Fitting a nanobody to an oily, charged patch on PrtN

Oily side chains gain from being hidden from water, while charged ones pay for it unless they find a partner. The site considered here, on the pyocin activator protein PrtN from Xanthomonadaceae, puts both kinds close together, and a nanobody has to accommodate them at once. Every structure and binding effect below comes from computation, with no experimental measurement.

The target sequence, which may be one domain of the protein: MAAWVQRIPAMADQMPASPLLAAEHALVQRYGELMDSAALTEFFKFPHERALGRAASKDDFPVPVFRLAGRNGWFARTRDVAAWLTQLAPPSP

The starting nanobody: QVQLQESGGGLVQAGGSLRLSCAASGRTDSIANMGWFRQAPGKEREFVAAVNWLEDKTYYADSVKGRFTISRDNAKNTVFLQMNSLKPEDTAVYYCAGAYILIFTKDAEDYEYWGKGTQVTVSS

Predicted starting complex, target first:
């Protein structure tokens, strides 16, 4: 029982109050509070950052994206990505 | 990798119906978008319809909305395109395509896998 605890994913180490808080906590551990273009490319599985940039420039990107002064590329709040993730339908068994 | 094979194309009269199938084989568990594009002679390949499996959501080009229906089997290995109320302007080679990207995309360059295409011809 206790011997396998360290192999449980990091999300299992904490008992979050809601699914959104759980998803946000896990994503913040990996990406921080703010996801840059590289993080968004990795998370959404874009083939490269140029493909992310093309998608982010359109009005229909599924999470809010924005620019920061003095920084290149697109950014999103990790909380907004977590919110999108919690809206996905679970896979059918 | 992933192989895609279309079937169900053919010749049909205007107002008629066809049902296209696309069978996927190989490492299909990573595909999040699967759908259909078409290319008429002298035109660029255009988006027709797709299913995003993570969102459990279907998407359609405006030109086919209400006439075409995309669906899938339970194993997520086959998608179908039911084409009703066909018009001569629907004449094209129809391609099945698959993409790893988690969000919906209508841009053909985001799709990594392509079938060889099946001809659909709608006569007056």
């Amino acid at each position: 029982m206790a011997a396998w605890v360290q192999r449980i994913p990091a999300m299992a180490d904490q008992m979050p109050a809601s699914p959104l808080l759980a998803a946000e906590h896990a994503l913040v551990q990996r990406y921080g509070e703010l996801m840059d273009s590289a993080a968004l490319t990795e998370f959404f599985k874009f083939p490269h950052e140029r493909a992310l940039g093309r998608a982010a420039s359109k009005d229909d990107f599924p999470v809010p994206v924005f620019r920061l002064a003095g920084r290149n590329g697109w950014f999103a709040r990790t909380r907004d990505v977590a919110a999108w993730l919690t809206q996905l339908a679970p896979p059918s068994p | 990798q992933v192989q895609l094979q279309e079937s169900g194309g053919g010749l049909v009269q205007a107002g008629g119906s066809l049902r296209l199938s696309c069978a996927a084989s190989g490492r299909t568990d990573s595909i999040a978008n699967m759908g259909w594009f078409r290319q008429a002679p002298g035109k660029e390949r255009e988006f027709v319809a797709a299913v995003n499996w993570l969102e459990d959501k279907t998407y359609y080009a405006d030109s086919v909305k209400g006439r075409f229906t995309i669906s899938r089997d339970n194993a997520k290995n086959t998608v179908f395109l039911q084409m009703n109320s066909l018009k001569p302007e629907d004449t094209a080679v129809y391609y099945c395509a698959g993409a790893y990207i988690l969000i919906f995309t209508k841009d053909a360059e985001d799709y990594e896998y392509w079938g060889k295409g099946t001809q659909v011809t709608v006569s007056s």

Numbering runs sequentially along each chain and follows no antibody scheme. The target's Phe44, Phe46, Phe61, Pro62 and Trp84 form a hydrophobic patch, with Lys45, Arg54 and Lys58 nearby. The binder's CDR3 loop meets the patch with Ile101, Leu102 and Ile103, and offers Asp107, Glu109 and Asp110 to Arg54. Its CDR2 loop rests against the target's Leu88. Replacements always refer to the binder, and each round builds on the running best, initially this starting design.

The first round is p.Leu54Ala/p.Tyr100Val. Leu54 lies against the target's Leu88, and Tyr100 grazes its Lys45. The pair is likely a wash, so the running best stays. Ala54 still reaches Leu88, Val100 settles against Lys45, and Ile101 picks up the target's Pro47. Neither large side chain seems essential, though a loss and a gain could be cancelling.

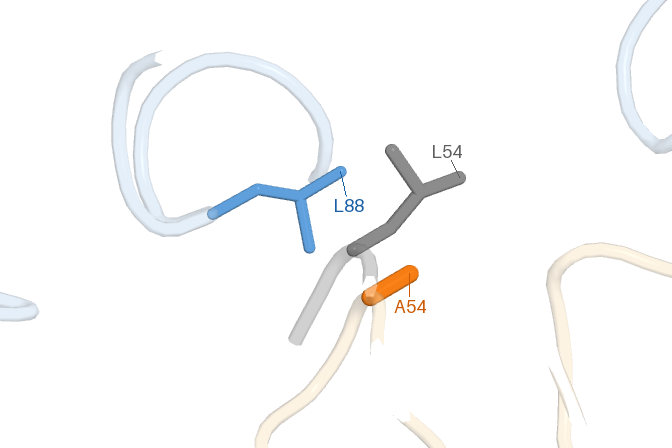
The p.Leu54Ala replacement beside the target's Leu88, with the old side chain gray, the new one orange and target residues blue. These views use one predicted model apiece and draw its polar contacts as dashes; a bond that most other predictions lack is treated as absent in the text.

Next comes p.Leu54Phe/p.Leu102Asp. Leu54 contacts Leu88, while Leu102 nestles against the target's Phe44, Lys45 and Trp84 and forms a backbone hydrogen bond with Phe44. With these in place, the binder is predicted to fall far below the running best. No reliable bound arrangement emerges. A carboxylate among aromatic rings would be costly to strip of water, although Phe54 may share the blame.

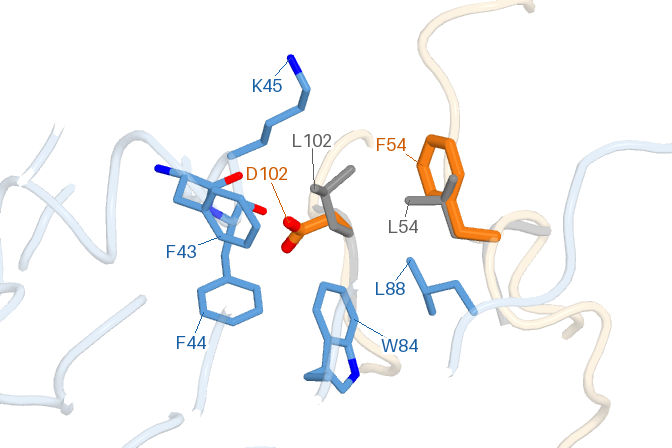
The p.Leu54Phe/p.Leu102Asp variant laid onto the earlier pose, near the target's Phe44, Lys45, Trp84 and Leu88.

Round three, p.Leu54Gln/p.Leu102Val, changes the same leucines, one facing Leu88 and the other Phe44, Lys45 and Trp84. It seems to diminish predicted affinity, and the binder's placement is uncertain. Valine is hydrophobic but shorter, and may not span the same surface, while glutamine brings a polar group to Leu88.

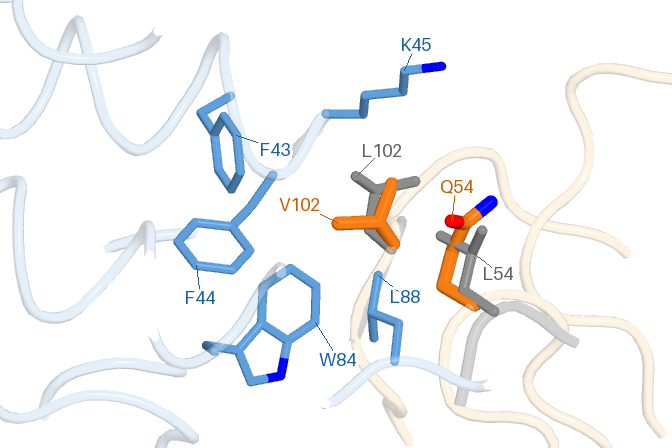
The p.Leu54Gln/p.Leu102Val replacements with the target's Phe44, Lys45, Trp84 and Leu88.

In p.Tyr100Lys/p.Asp107Glu, the outgoing tyrosine skims Lys45 and the outgoing aspartate forms salt bridges with the target's Arg54 and Lys58. The binder is predicted to hold the target more firmly, and this becomes the running best. Lys100 remains marginal to the interface. Glu107 keeps the bridge to Lys58 and lies along Arg54, so its extra methylene may improve the fit, but the two effects cannot be separated.

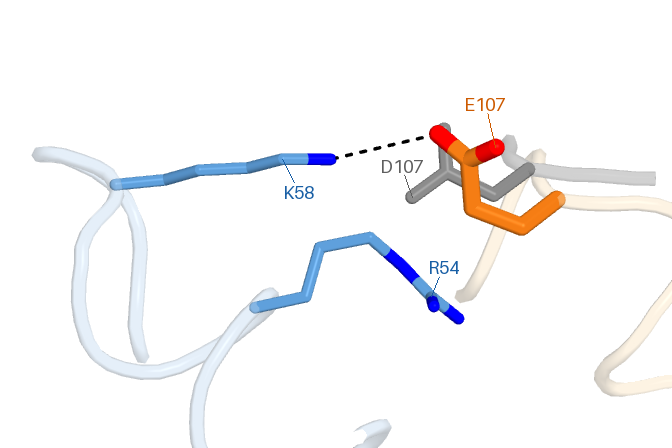
The p.Asp107Glu replacement with the target's Arg54 and Lys58.

Round five is p.Asp56Phe/p.Ile103His. Asp56, in CDR2, brushes the target's Ala89, and Ile103 sits among Phe44, Phe46, Phe61 and Pro62. This is likely a major setback. Phe56 gains contact with the target's Ala89, Pro90 and Pro91, but His103 keeps only Phe46 and Pro62, and the binder's Leu54 leaves Leu88. Added contact at the rim apparently cannot offset a more polar, less engaged residue in the center.

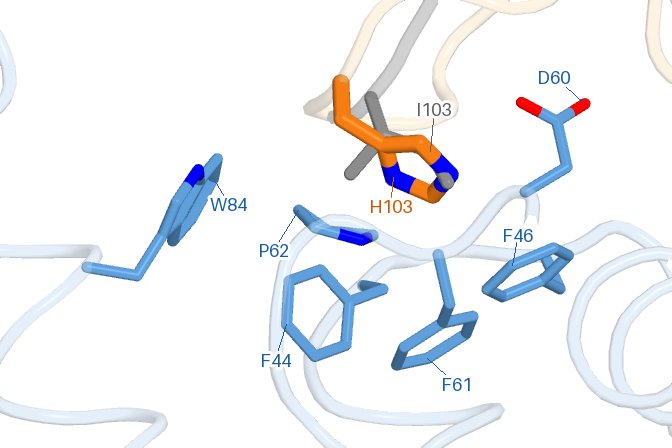
The p.Ile103His replacement among the target's Phe44, Phe46, Phe61, Pro62 and Trp84.

With p.Ile101Asp/p.Leu102Ser, the binder gives up an isoleucine that leans on Phe46 and the leucine against Phe44, Lys45 and Trp84. It is predicted to underperform the running best badly, and has no dependable docking position. Both newcomers are small and polar, which probably leaves the aromatic patch poorly covered.

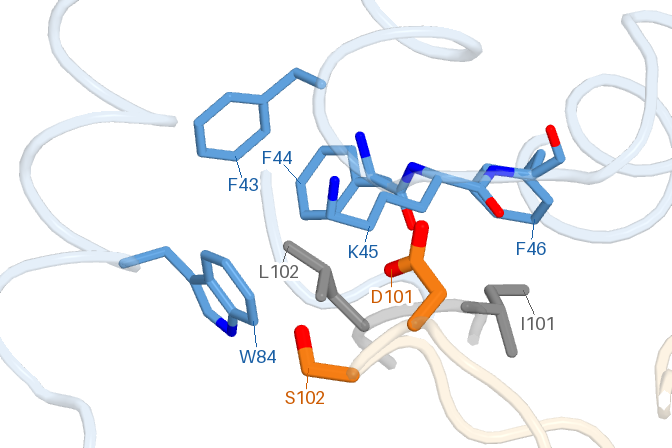
The p.Ile101Asp/p.Leu102Ser variant superimposed on the earlier pose, beside the target's Phe44, Lys45, Phe46 and Trp84.

Round seven brings p.Ile103Val/p.Asp110Ile. Ile103 occupies the hydrophobic patch, and Asp110 pairs with Arg54. The combination seems to leave predicted affinity intact, and the running best is unchanged. Val103 retains Phe44, Phe46 and Pro62 but loses Phe61. Ile110 trades the salt bridge for contact with Pro47, while Glu107 forms a bridge to Arg54 that may compensate.

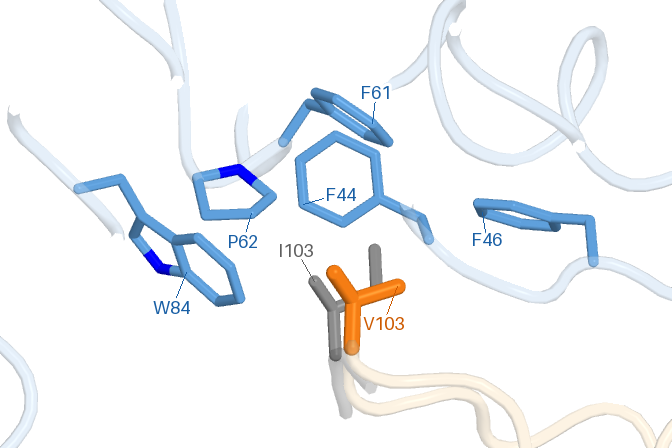
The p.Ile103Val replacement with the target's Phe44, Phe46, Phe61, Pro62 and Trp84.

Then comes p.Glu109Asp/p.Asp110Lys. Both original acids form salt bridges with Arg54, and Glu109 also reaches the target's Arg50. The binder is expected to hold the target far less firmly, and its position cannot be pinned down. Shortening one acid and reversing the other's charge plausibly spoils the match to these arginines.

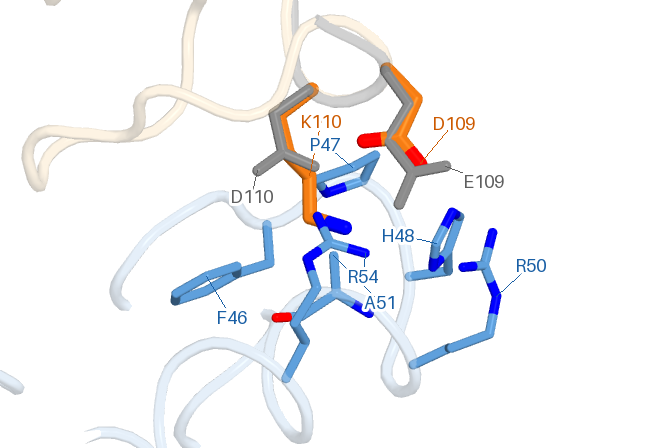
The p.Glu109Asp/p.Asp110Lys replacements with the target's Pro47, His48, Arg50, Ala51 and Arg54.

Round nine is p.Leu54Lys/p.Glu109Arg. In the running best, Leu54 touches Leu88 and shares a backbone hydrogen bond with Ala89, while Glu109 bridges to Arg50 and Arg54. The change is likely a setback. Lys54 preserves the leucine's contacts and Ile101 gains Pro47, but Arg109 now sits close to the target's Arg54. Repulsion in place of attraction is the simplest explanation.

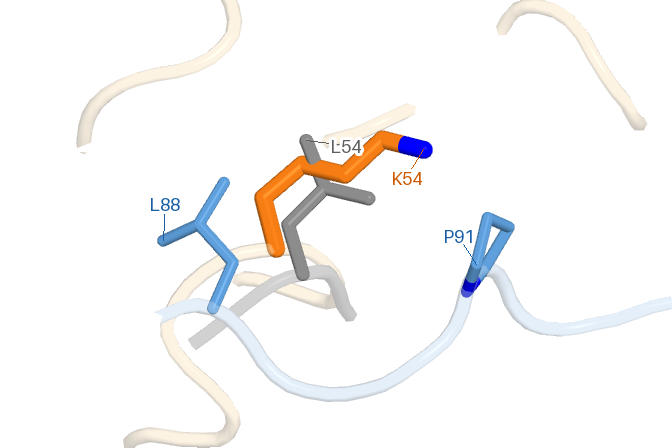
The p.Leu54Lys replacement near the target's Leu88 and Pro91.

The tenth round, p.Ile103Glu/p.Glu109Asp, alters the isoleucine among Phe44, Phe46, Phe61 and Pro62 and the glutamate facing the arginines. The resulting binder is predicted to trail the running best by a wide margin, with no trustworthy model of the complex. Burying a charge at position 103 is the obvious suspect, but Asp109 also appeared in round eight and cannot be cleared.

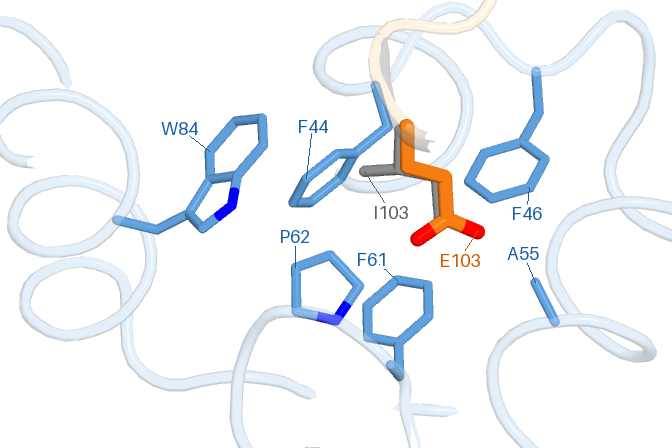
The p.Ile103Glu replacement amid the target's Phe44, Phe46, Phe61, Pro62 and Trp84.

In p.Ile101Ala/p.Lys106Arg, the old isoleucine rests on Phe46 and the old lysine has no consistent contact with the target. The pair seems to enhance predicted affinity and is carried forward. Ala101 still touches Phe46, and Arg106 finds no steady partner. The contacts do not explain the gain, though a smaller residue at 101 might let the loop sit more comfortably.

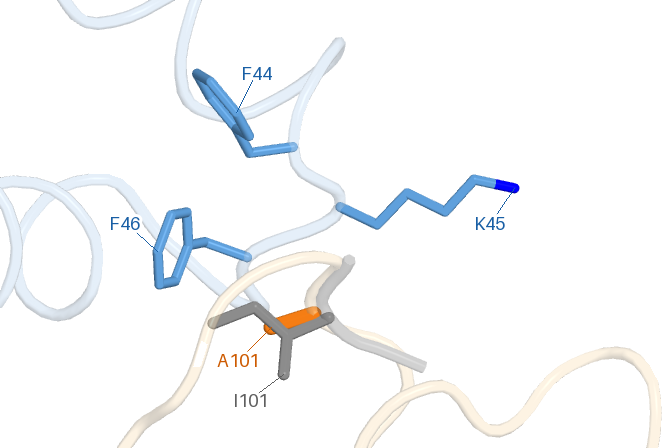
The p.Ile101Ala replacement beside the target's Phe44, Lys45 and Phe46.

Round twelve is p.Ala101Trp/p.Asp110Phe, replacing the alanine against Phe46 and the aspartate paired with Arg54. The modelled binder holds the target much less firmly and takes up no clear position. Large rings may crowd the loop, and the aspartate's charge goes too. An aromatic surface does not necessarily have room for more aromatics.

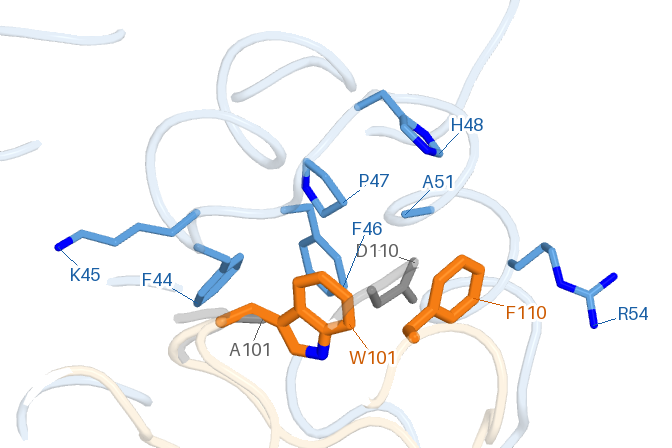
The p.Ala101Trp/p.Asp110Phe replacements with the target's Phe44, Phe46, Pro47, Ala51 and Arg54.

Next is p.Leu102Asp/p.Asp110Glu. Leu102 still covers Phe44, Lys45 and Trp84, and Asp110 still bridges to Arg54. This is likely a severe setback, and the bound arrangement is unresolved. The change at 110 conserves charge, so suspicion falls mainly on Asp102, which fared similarly with a different partner in round two.

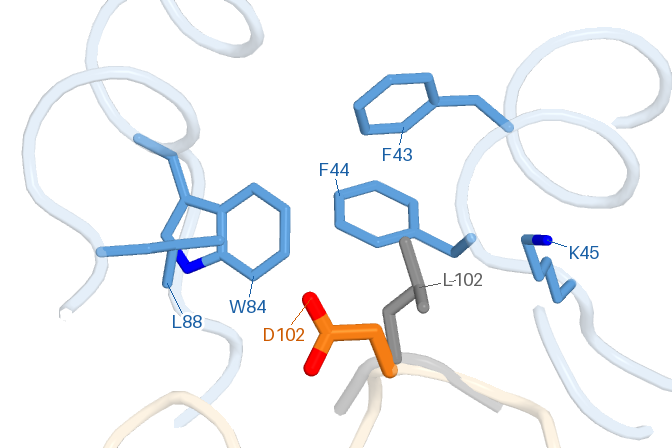
The p.Leu102Asp replacement, with the variant laid onto the earlier pose, near the target's Phe43, Phe44, Lys45 and Trp84.

Round fourteen tries p.Lys100Arg/p.Glu107Leu. Lys100 lightly touches Phe44 and Lys45, and Glu107 lies against Arg54. With these in place, the binder is predicted to underperform the running best heavily. Leu107 keeps the contact with Arg54 but has no charge to offer, and Arg100 brings its positive charge close to Lys45. Both probably hurt the electrostatics, despite a new backbone hydrogen bond from Ala101 to Lys45.

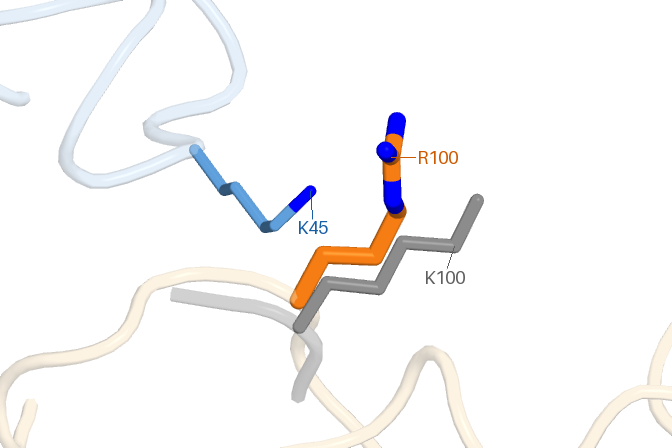
The p.Lys100Arg replacement next to the target's Lys45.

In p.Ile103Val/p.Asp110Leu, the isoleucine starts out touching Phe44, Phe46, Phe61, Pro62 and Trp84, and the aspartate is paired with Arg54. The replacements seem to cut predicted affinity sharply. Val103 loses Phe61, and Leu110 turns to the target's Phe46 and Ala51. Glu107 swaps its close packing with Arg54 for salt bridges to Arg54 and Lys58, while Leu102 slips off Trp84. Since valine was tolerated in round seven, Leu110 may be shifting the loop, although the surrounding sequence has also changed.

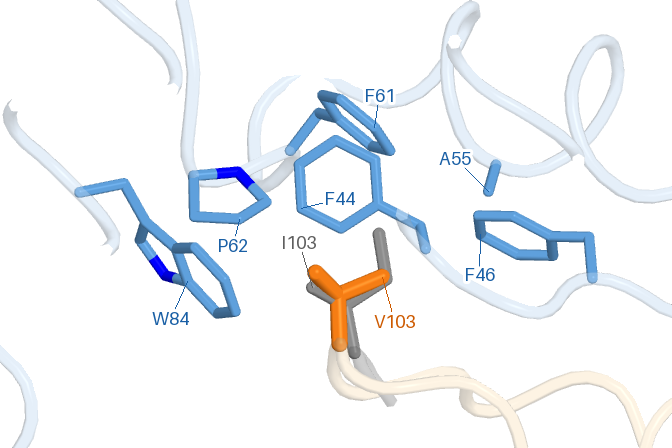
The p.Ile103Val replacement with the target's Phe44, Phe46, Ala55, Phe61, Pro62 and Trp84.

Round sixteen is p.Leu102Tyr/p.Asp110Glu, replacing the leucine on Phe44, Lys45 and Trp84 and the aspartate bridged to Arg54. The binder is predicted to grip the target more firmly and becomes the running best. Tyr102 keeps the leucine's contacts, including the backbone hydrogen bond, and its ring plausibly suits the aromatic neighbors. Glu110 keeps the salt bridge and adds Pro47 and Ala51, while Glu109 gains a hydrogen bond to the target's His48. This design differs from round thirteen's only at 102, so tyrosine is clearly favored over aspartate there. The gain over the previous running best could come from either replacement.

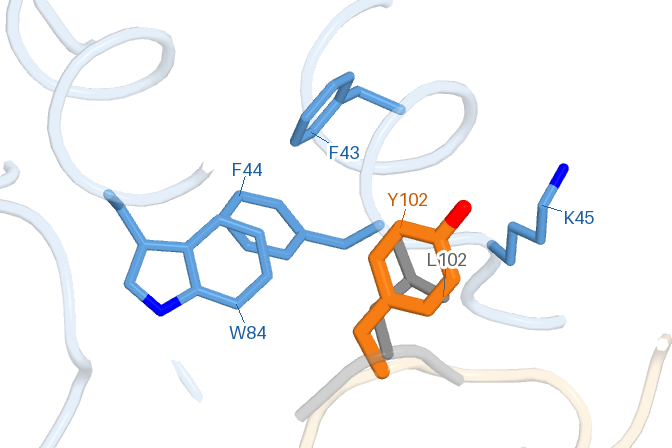
The p.Leu102Tyr replacement with the target's Phe43, Phe44, Lys45 and Trp84.

Then comes p.Lys100Asp/p.Tyr102Arg. Lys100 grazes Phe44 and Lys45, while Tyr102 lies against both and against Trp84. This is likely a large step backward. Asp100 makes only glancing contact with Lys45. Arg102 retains the tyrosine's contacts and adds a hydrogen bond to the backbone of the target's Phe43, but places positive charge near Lys45. That repulsion, along with the cost of burying a charge, may outweigh the extra bond.

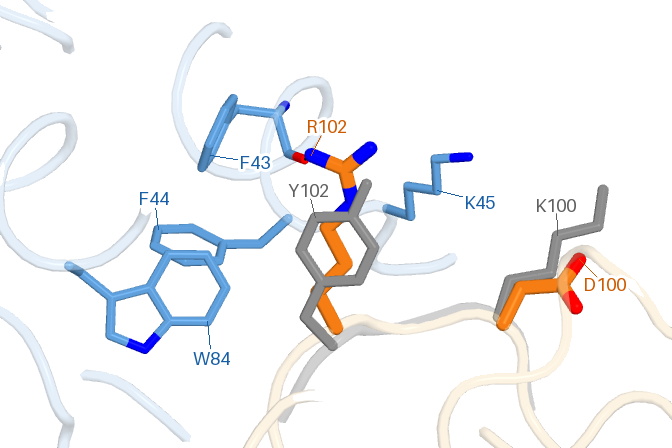
The p.Lys100Asp/p.Tyr102Arg replacements with the target's Phe43, Phe44, Lys45 and Trp84.

Round eighteen is p.Ala101Tyr/p.Ile103Leu. Ala101 touches Phe46 and has a backbone hydrogen bond with Lys45, and Ile103 meets Phe44, Phe46 and Pro62. The binder is predicted to rank far behind the running best, and cannot be placed with confidence. A ring at 101 may again be too bulky, and leucine's different branching could also matter.

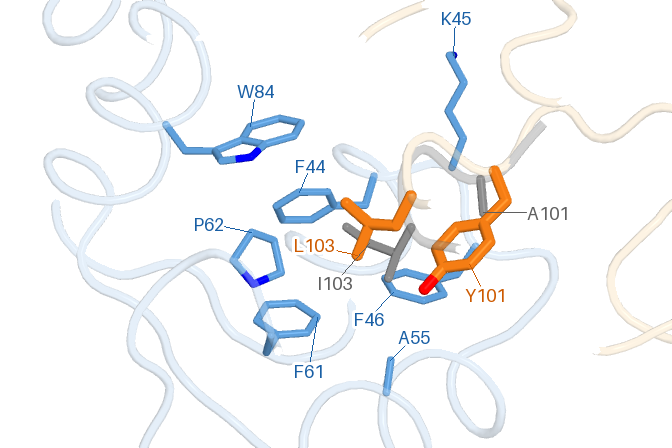
The p.Ala101Tyr/p.Ile103Leu replacements among the target's Phe44, Lys45, Phe46, Phe61, Pro62 and Trp84.

With p.Tyr102Gln/p.Ile103Ala, the binder exchanges the residues that together cover Phe44, Lys45, Phe46, Pro62 and Trp84. This seems to diminish predicted affinity greatly, and no convincing complex emerges. A polar amide and a lone methyl group probably supply too little hydrophobic surface.

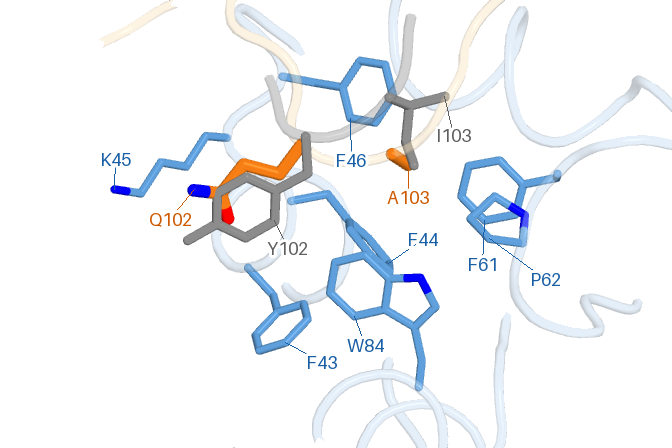
The p.Tyr102Gln/p.Ile103Ala replacements with the target's Phe44, Lys45, Phe46, Pro62 and Trp84.

The best design overall is the one from round sixteen, carrying p.Tyr100Lys/p.Ile101Ala/p.Leu102Tyr/p.Lys106Arg/p.Asp107Glu/p.Asp110Glu. It is predicted to bind far better than the starting nanobody, and its interface is modelled with confidence.

Its sequence: QVQLQESGGGLVQAGGSLRLSCAASGRTDSIANMGWFRQAPGKEREFVAAVNWLEDKTYYADSVKGRFTISRDNAKNTVFLQMNSLKPEDTAVYYCAGAKAYIFTREAEEYEYWGKGTQVTVSS

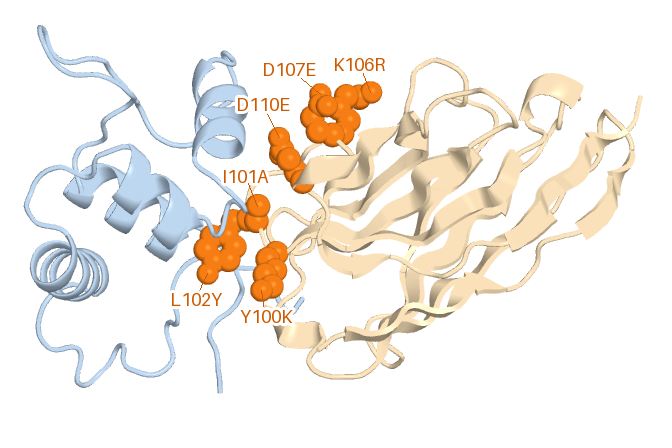
The whole final complex, with the target pale blue, the binder pale orange and side chains that differ from the start as orange spheres.

The predictions favor a binder whose CDR3 covers the aromatic patch with well-fitted hydrophobic side chains. Position 102 does best with tyrosine or leucine against the target's Phe44, Lys45 and Trp84. Position 103 favors isoleucine against Phe44, Phe46 and Pro62, with valine tolerated in one setting. At 101, alanine is enough to touch Phe46, and the backbone at 101 and 102 hydrogen-bonds to Lys45 and Phe44. Beside this core, the predictions favor glutamates at 107, 109 and 110 facing the target's Arg54, while CDR2's contact with Leu88 appears less demanding.

Because the replacements came in pairs, the cautions are inferences. The predictions argue against charged or small polar side chains at 101 to 103, large rings at 101, positive charge at 109 or 110, and arginine close to the target's Lys45.